# A minibinder for the fluoroquinolones export ATP-binding protein

The target is the fluoroquinolones export ATP-binding protein from Bacillota.

Target sequence: MLEHAGIIIEEPGYIRSLSGYRNLEYLYRITHKKDPAAIHSIMLKVGLDPQSRKKVCHYSLGMRQRLAIAQATMENQAILILDEPMNGLDKDGVAEMRKFFLEQKGMGKLILLASHNKDDIELLCDEVYEMDHGMLQKVTGD

Starting binder sequence: GLSRRERRERRRERRRAEREIQREVRRVKGNETLPFFIEFAGASQVEDPAAMMRELRAAVRETERLRRRGTVSRRYANRLLALFFAGLLALA

All structures here are computed, and each reported effect rests on a prediction about the interface, not on a measurement.

## The loop before the strand and outlying contacts

The first step is Phe37→His, in a binder loop. Phe37 rests against target Lys118, Val128 and Glu130 and shares a backbone hydrogen bond with target Ser115. The mutation is expected to leave the complex about as stable as that of the reference, the best design so far, which remains the starting binder. Histidine keeps the contact with Val128 and hydrogen bonds to Glu130, perhaps offsetting the contacts it gives up.

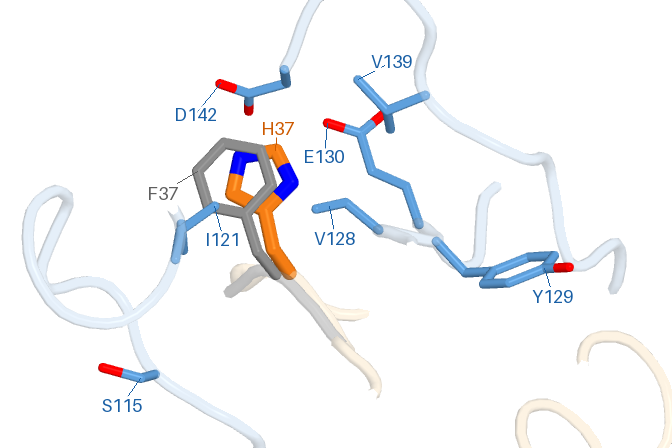
Phe37→His, with the old side chain in gray, the new one in orange and target residues, including Ser115, Val128 and Glu130, in blue. Here and below, any dashes link polar atoms that lie close in one sampled model; only those that persist from model to model count as bonds in the text.

Glu32→His + Leu34→Gln alters the same loop. The backbone of Glu32 bonds to target His133 and Gly134, while Leu34 both bonds to and leans on target Met131. When the pair enters the reference, predicted binding is essentially unchanged, and it is not kept. Neither new residue holds a steady contact, but binder Val25 now meets target Met131 and Leu136, which may compensate.

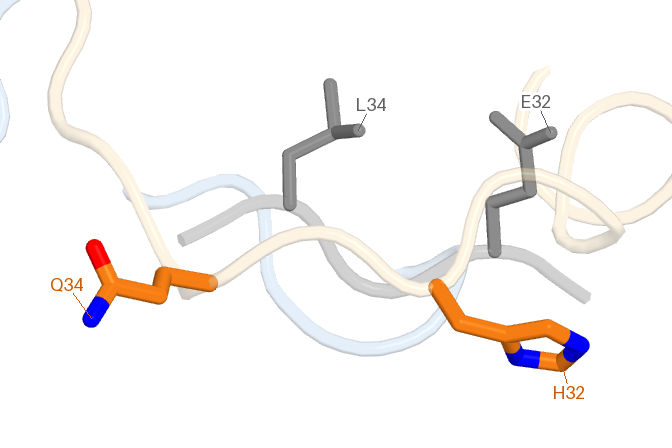
Glu32→His + Leu34→Gln, with the old binder laid onto the new pose and no target residue near enough to draw.

Val46→Ala + Arg79→Lys changes a loop residue touching target Leu110 and a third-helix residue salt-bridged to target Asp83. Introducing both is predicted to leave binding intact, and the reference stays. Ala46 loses its hold on Leu110, while Lys79 preserves the salt bridge, suggesting that either positive side chain can serve.

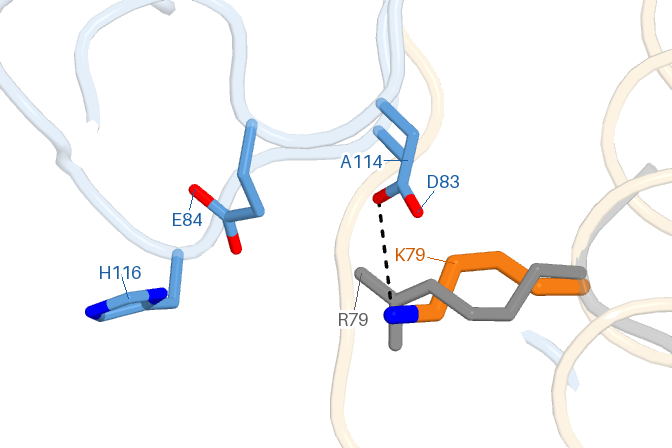
Arg79→Lys beside target Asp83, Glu84, Ala114 and His116.

## The strand and the helices around it

Phe37→Gln + Phe40→Arg replaces the loop ring that lies on target Val128 and a ring on the binder's strand. Phe40 contacts target Leu110, Leu112 and Glu127, and its backbone pairs with target Asp126 and Glu127. If this step goes ahead, the reference is predicted to be by far the better binder. The variant has no reliable pose. A charge among leucines is a plausible cause, though the mutations are not tested separately.

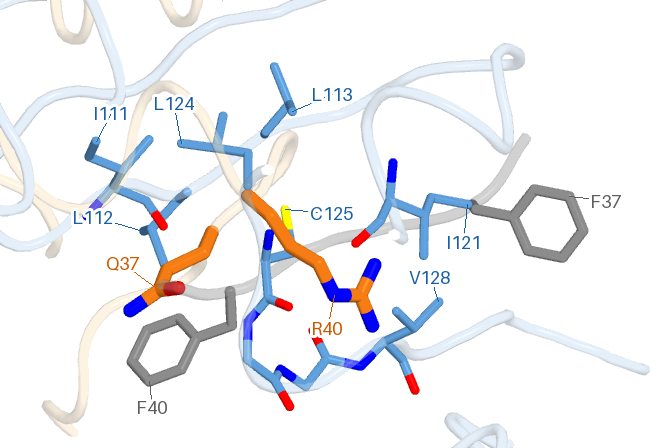
Phe37→Gln + Phe40→Arg, laid onto the earlier design's pose, near target Leu112, Ile121, Glu127 and Val128.

Leu83→Val + Ala86→Ser lies in the binder's third helix. Leu83 nestles among target Ile81, Leu112, Leu113 and Ala114, and Ala86 faces target Tyr129. For this binder, the pair hinders predicted binding. No dependable bound structure emerges, but a shorter side chain and an added hydroxyl may both suit this nonpolar surface less well.

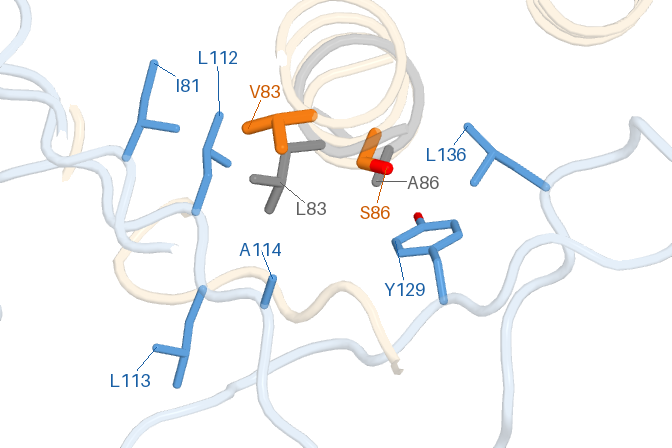
Leu83→Val + Ala86→Ser with target Ile81, Leu112, Ala114 and Tyr129.

Val25→Ala + Ala82→Leu involves the first and third helices, at binder residues that only graze target Met131 and Leu136, with Val25 also near target Gly134. The pair is expected to weaken the complex greatly. The variant cannot be placed with confidence, and such faint original contacts do not explain so large a loss.

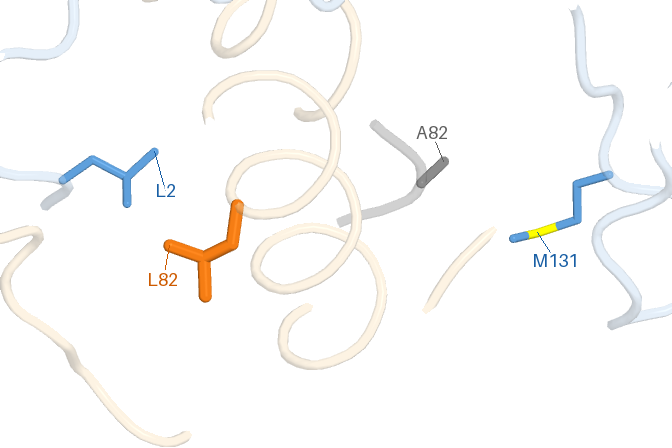
Ala82→Leu, laid onto the earlier design's pose, with target Leu2 and Met131.

Phe36→Glu + Leu83→Lys changes the loop residue lying against target Ala114 and His116, along with the leucine on the patch around target Ile81 and Leu112. With both introduced into the reference, modelled binding is much weaker. The pose is uncertain; the cost of stripping water from charged groups at largely nonpolar sites is a likely reason for the loss.

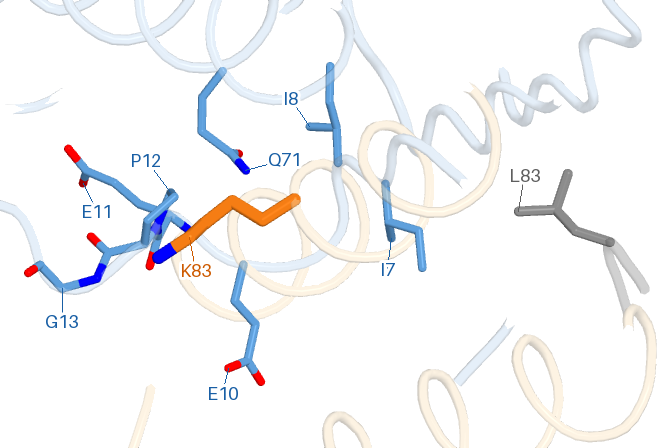
Leu83→Lys, laid onto the earlier design's pose, with target Ile7, Ile8, Glu10 and Gln71.

Val25→Ala + Phe37→Asn trims the helix residue near target Met131 and removes the ring from target Lys118, Val128 and Glu130. Introducing the pair is predicted to lower binding, with no trustworthy pose to inspect. Both variants carrying Ala25 fare poorly, so valine may matter more than its contacts imply, but neither isolates it.

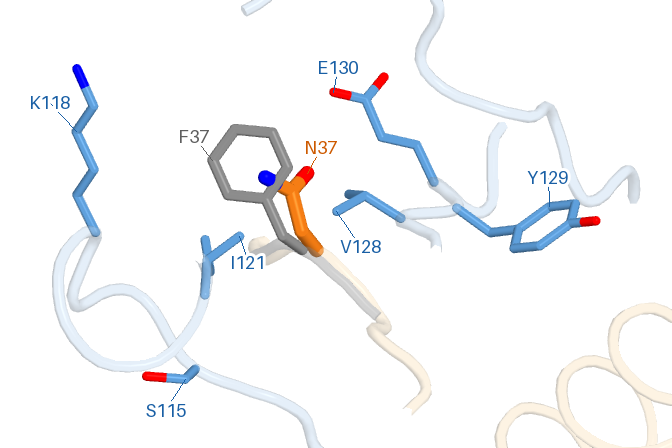
Phe37→Asn among target Lys118, Ile121, Val128 and Glu130.

Ala86→Phe enlarges the third-helix residue that touches target Tyr129. If it goes ahead, the reference is expected to remain the better binder. The variant's placement is unresolved. Since the mutation stands alone, a reasonable inference is that the space beside Tyr129 fits a methyl group better than a ring.

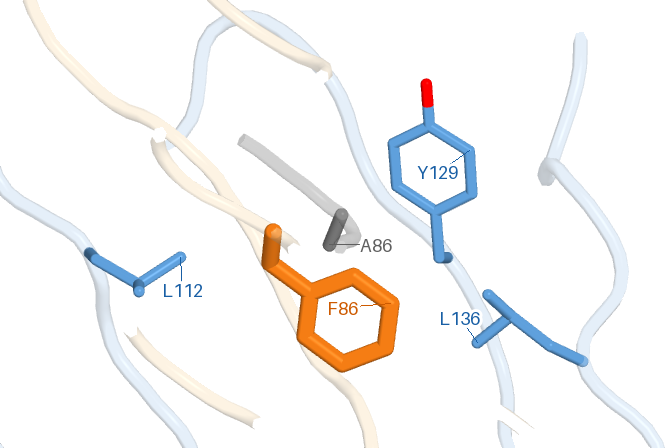
Ala86→Phe with target Leu112, Tyr129 and Leu136.

Glu39→Gly removes a side chain from the binder's strand. Glu39 presses against target Ile121, Cys125 and Val128, and its backbone bonds to target Leu113. For this binder, the mutation greatly helps predicted binding, and the variant becomes the reference.

Gly39 keeps the backbone bond. Binder Val25 gains contact with target Met131, Met135 and Leu136, while binder Glu32 and Thr33 lose hydrogen bonds to the target loop at His133. Glutamate probably forces bulk and charge into a tight, nonpolar site, so its contacts may cost more than they return.

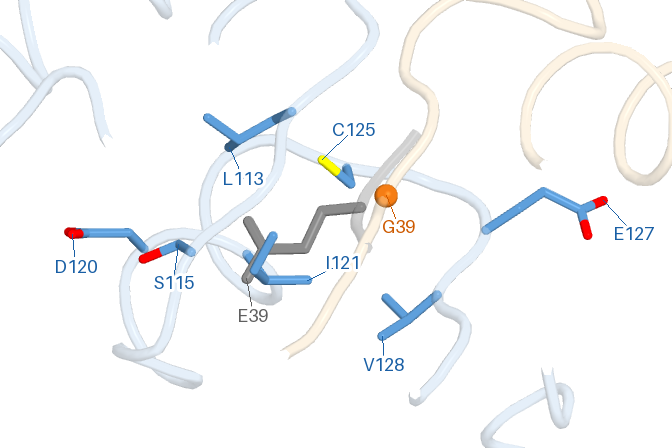
Glu39→Gly with target Leu113, Ile121, Cys125 and Val128.

## The loops and the helical face

Phe37→Pro + Phe84→Leu replaces two aromatic residues. In the reference, Phe37 touches target Lys118, Ile121 and Glu130, and Phe84, in the third helix, touches target Leu2 and Ile81. The pair is expected to strengthen the complex, and both mutations join Gly39 in the reference.

Pro37 retains contact with Ile121 and the backbone bond to target Ser115, while Leu84 only brushes its neighbours. Binder Glu32 regains its bonds to target His133 and Gly134. Proline may stiffen the loop in a useful shape, although the credit cannot be divided.

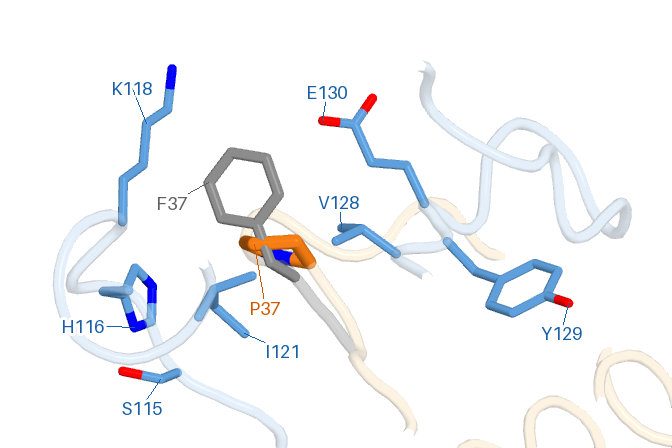
Phe37→Pro near target Ser115, Lys118, Ile121 and Glu130.

Leu34→Lys + Leu83→Ile changes the loop leucine on target Met131 and the helix leucine on target Ile81, Leu112, Leu113 and Ala114. When the reference takes both, computed binding weakens, and they are set aside. Lys34 scarcely reaches Met131 and loses the backbone bond there, and Ile83 no longer meets Leu113. Either a loosened loop or the different branching of isoleucine could be responsible.

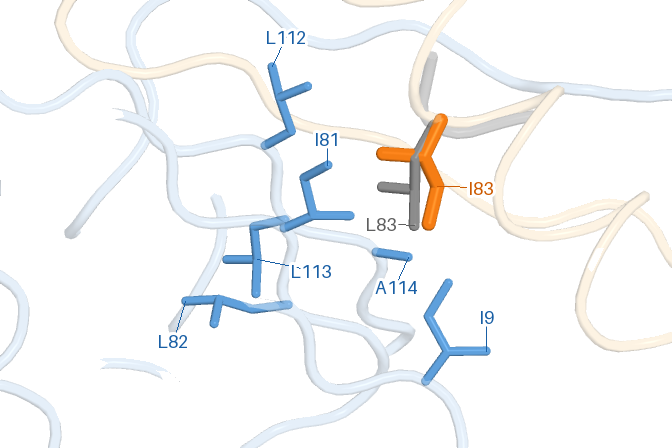
Leu83→Ile with target Ile81, Leu112, Leu113 and Ala114.

Ala43→Val + Tyr76→Gln combines a loop position in marginal contact with target Leu110 and a third-helix ring lying on target Ile9 and Glu10. Introducing them is predicted to lower binding sharply. Val43 stays marginal, and Gln76 keeps Glu10 but loses Ile9. Losing aromatic cover over Ile9 may matter, as may strain from a branched residue in the loop.

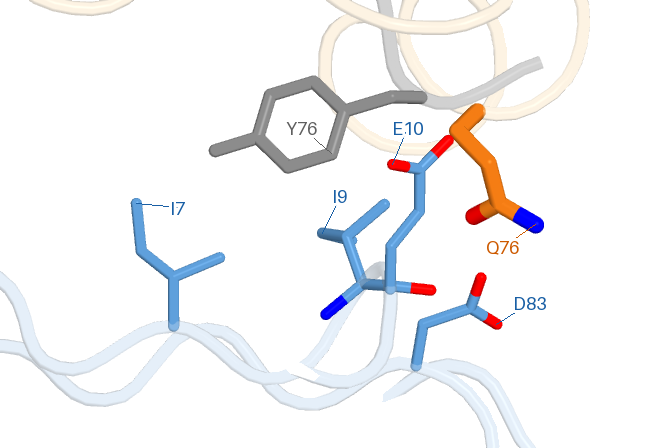
Tyr76→Gln beside target Ile7, Ile9, Glu10 and Asp83.

Arg79→Asn + Leu84→Phe stays within the third helix. Arg79 touches target Ile9 and forms the salt bridge with target Asp83, while Leu84 skims target Leu2 and Ile81. If the pair goes ahead, the reference is predicted to be the better binder. Phe84 restores packing on Leu2 and Ile81, but Asn79 offers Asp83 only a hydrogen bond. Together with the tolerance for lysine, this suggests that charge matters at binder position 79, though Phe84 may share the blame.

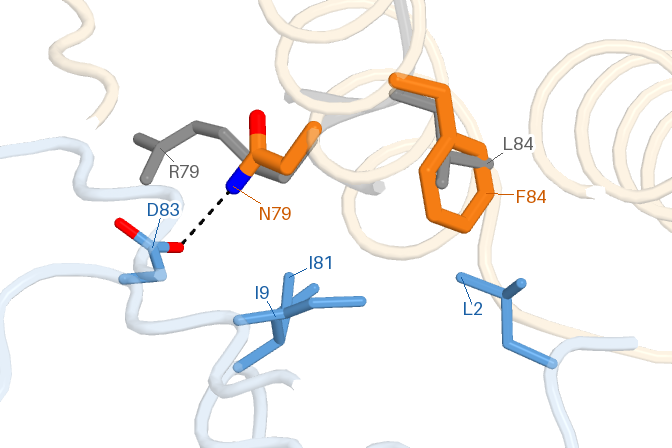
Arg79→Asn + Leu84→Phe with target Leu2, Ile9, Ile81 and Asp83.

Val25→Met + Glu32→Ile returns to target Met131, which Val25 just reaches and Glu32 lies against. For this binder, the pair hinders modelled binding. Met25 settles on target Met131, Met135 and Leu136, and Ile32 keeps the old packing and backbone bonds. Binder Gln45 loses a hydrogen bond to target Gly108, but the local contacts do not account for the decline.

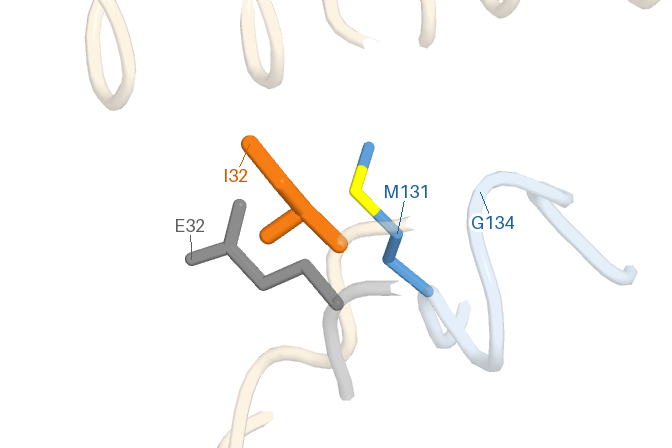
Glu32→Ile next to target Met131 and Gly134.

Ala59→Leu + Arg75→Val alters a second-helix contact with target Leu2 and a third-helix arginine that forms salt bridges with target Glu10 and Asp83. The pair is expected to weaken the complex. Leu59 extends to target Ala5, whereas Val75 makes no lasting contact. The lost charge pairing probably outweighs the added nonpolar packing.

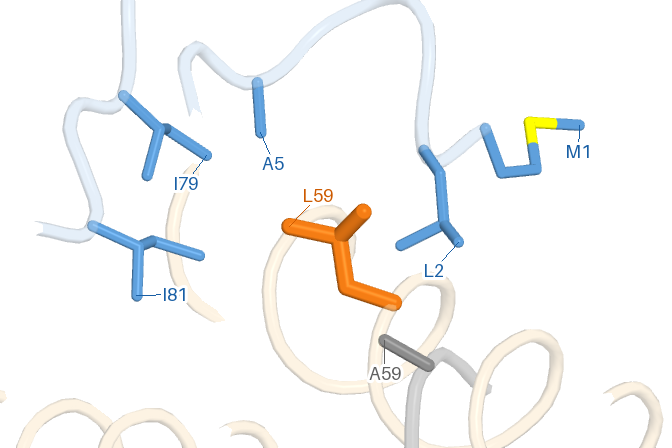
Ala59→Leu with target Met1, Leu2, Ala5 and Ile81.

## Along the paired strand

Phe36→Asn + Gly39→Phe changes the loop ring on target Ala114 and His116 and the glycine bonded to target Leu113. When both are introduced into the reference, predicted binding is weakened. Asn36 shifts to target Met131, and Phe39 loses the backbone bond while making only glancing contacts. This fits the idea that bulk at binder position 39 is unwelcome, although removing Phe36 may contribute.

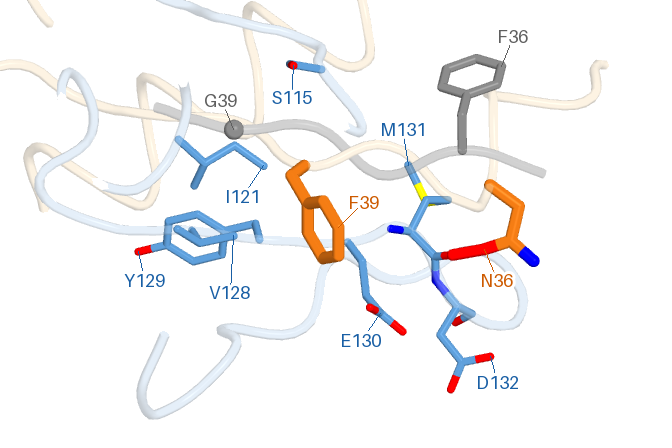
Phe36→Asn + Gly39→Phe, with the old binder laid onto the new pose, near target Val128, Tyr129, Glu130 and Met131.

Ile38→Leu + Phe40→Val flanks that glycine. The backbone of Ile38 pairs with target Tyr129, and Phe40 pairs with target Asp126 and Glu127 while touching target Leu110 and Leu112. Introducing both is predicted to raise binding, and the variant becomes the reference.

The backbone bonds persist. Leu38 adds contact with target Ala114, and Val40 sits against Leu112 and Tyr129. Valine favors strands, and the new side chains may fit together better, but neither is tested alone. An aromatic ring at binder position 40 appears unnecessary.

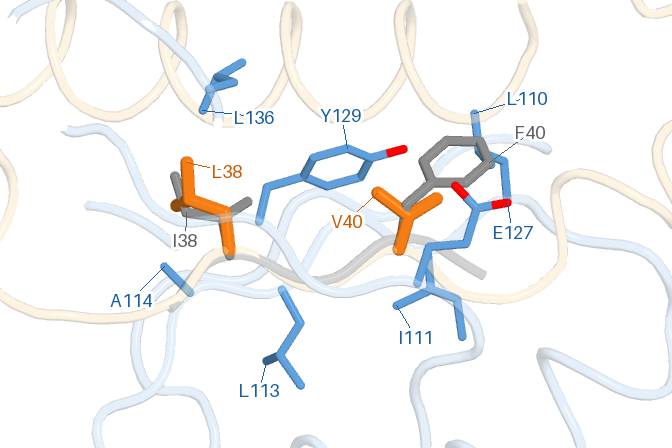
Ile38→Leu + Phe40→Val with target Leu110, Ala114, Glu127 and Tyr129.

## The whole interface

The best design of the series carries Phe37→Pro + Ile38→Leu + Glu39→Gly + Phe40→Val + Phe84→Leu. It is predicted to bind far better than the starting binder, and its interface is modelled with confidence.

Final binder sequence: GLSRRERRERRRERRRAEREIQREVRRVKGNETLPFPLGVAGASQVEDPAAMMRELRAAVRETERLRRRGTVSRRYANRLLALLFAGLLALA

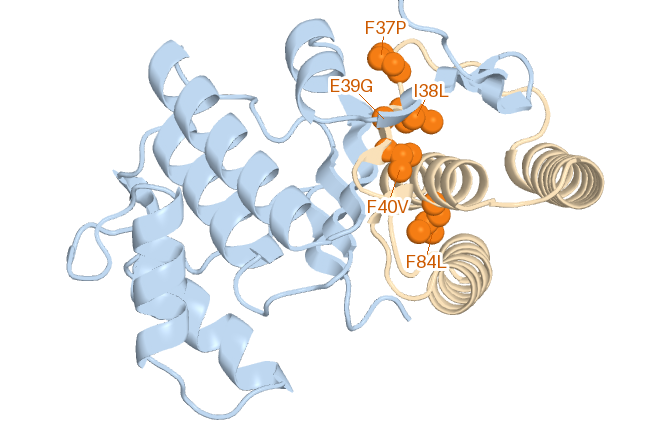
The whole final complex, with the target in pale blue, the binder in pale orange and the side chains that differ from the start as orange spheres.

The predictions favor a binder whose strand, residues 38 to 41, pairs through its backbone with target Ile111 and Leu113 on one side and target Asp126, Glu127 and Tyr129 on the other. Glycine at binder position 39 is the clearest preference, being the only gain traced to a single mutation. Around it, the favored residues are nonpolar: Phe36, Pro37, Leu38 and Val40.

On the binder's third helix, the predictions favor leucine at 83 for the patch around target Ile81 and Leu112, a small residue at 86 beside target Tyr129, tyrosine at 76 over target Ile9, and positive side chains at 75 and 79 near target Glu10 and Asp83. Most of these preferences come from paired mutations and are correspondingly less certain.

The predictions argue against charge at binder positions 36, 40 and 83, bulk at 39 and 86, and giving up the salt bridges. They also caution against adding side-chain contact for its own sake, since the largest predicted gain comes from removing a side chain while keeping the backbone paired.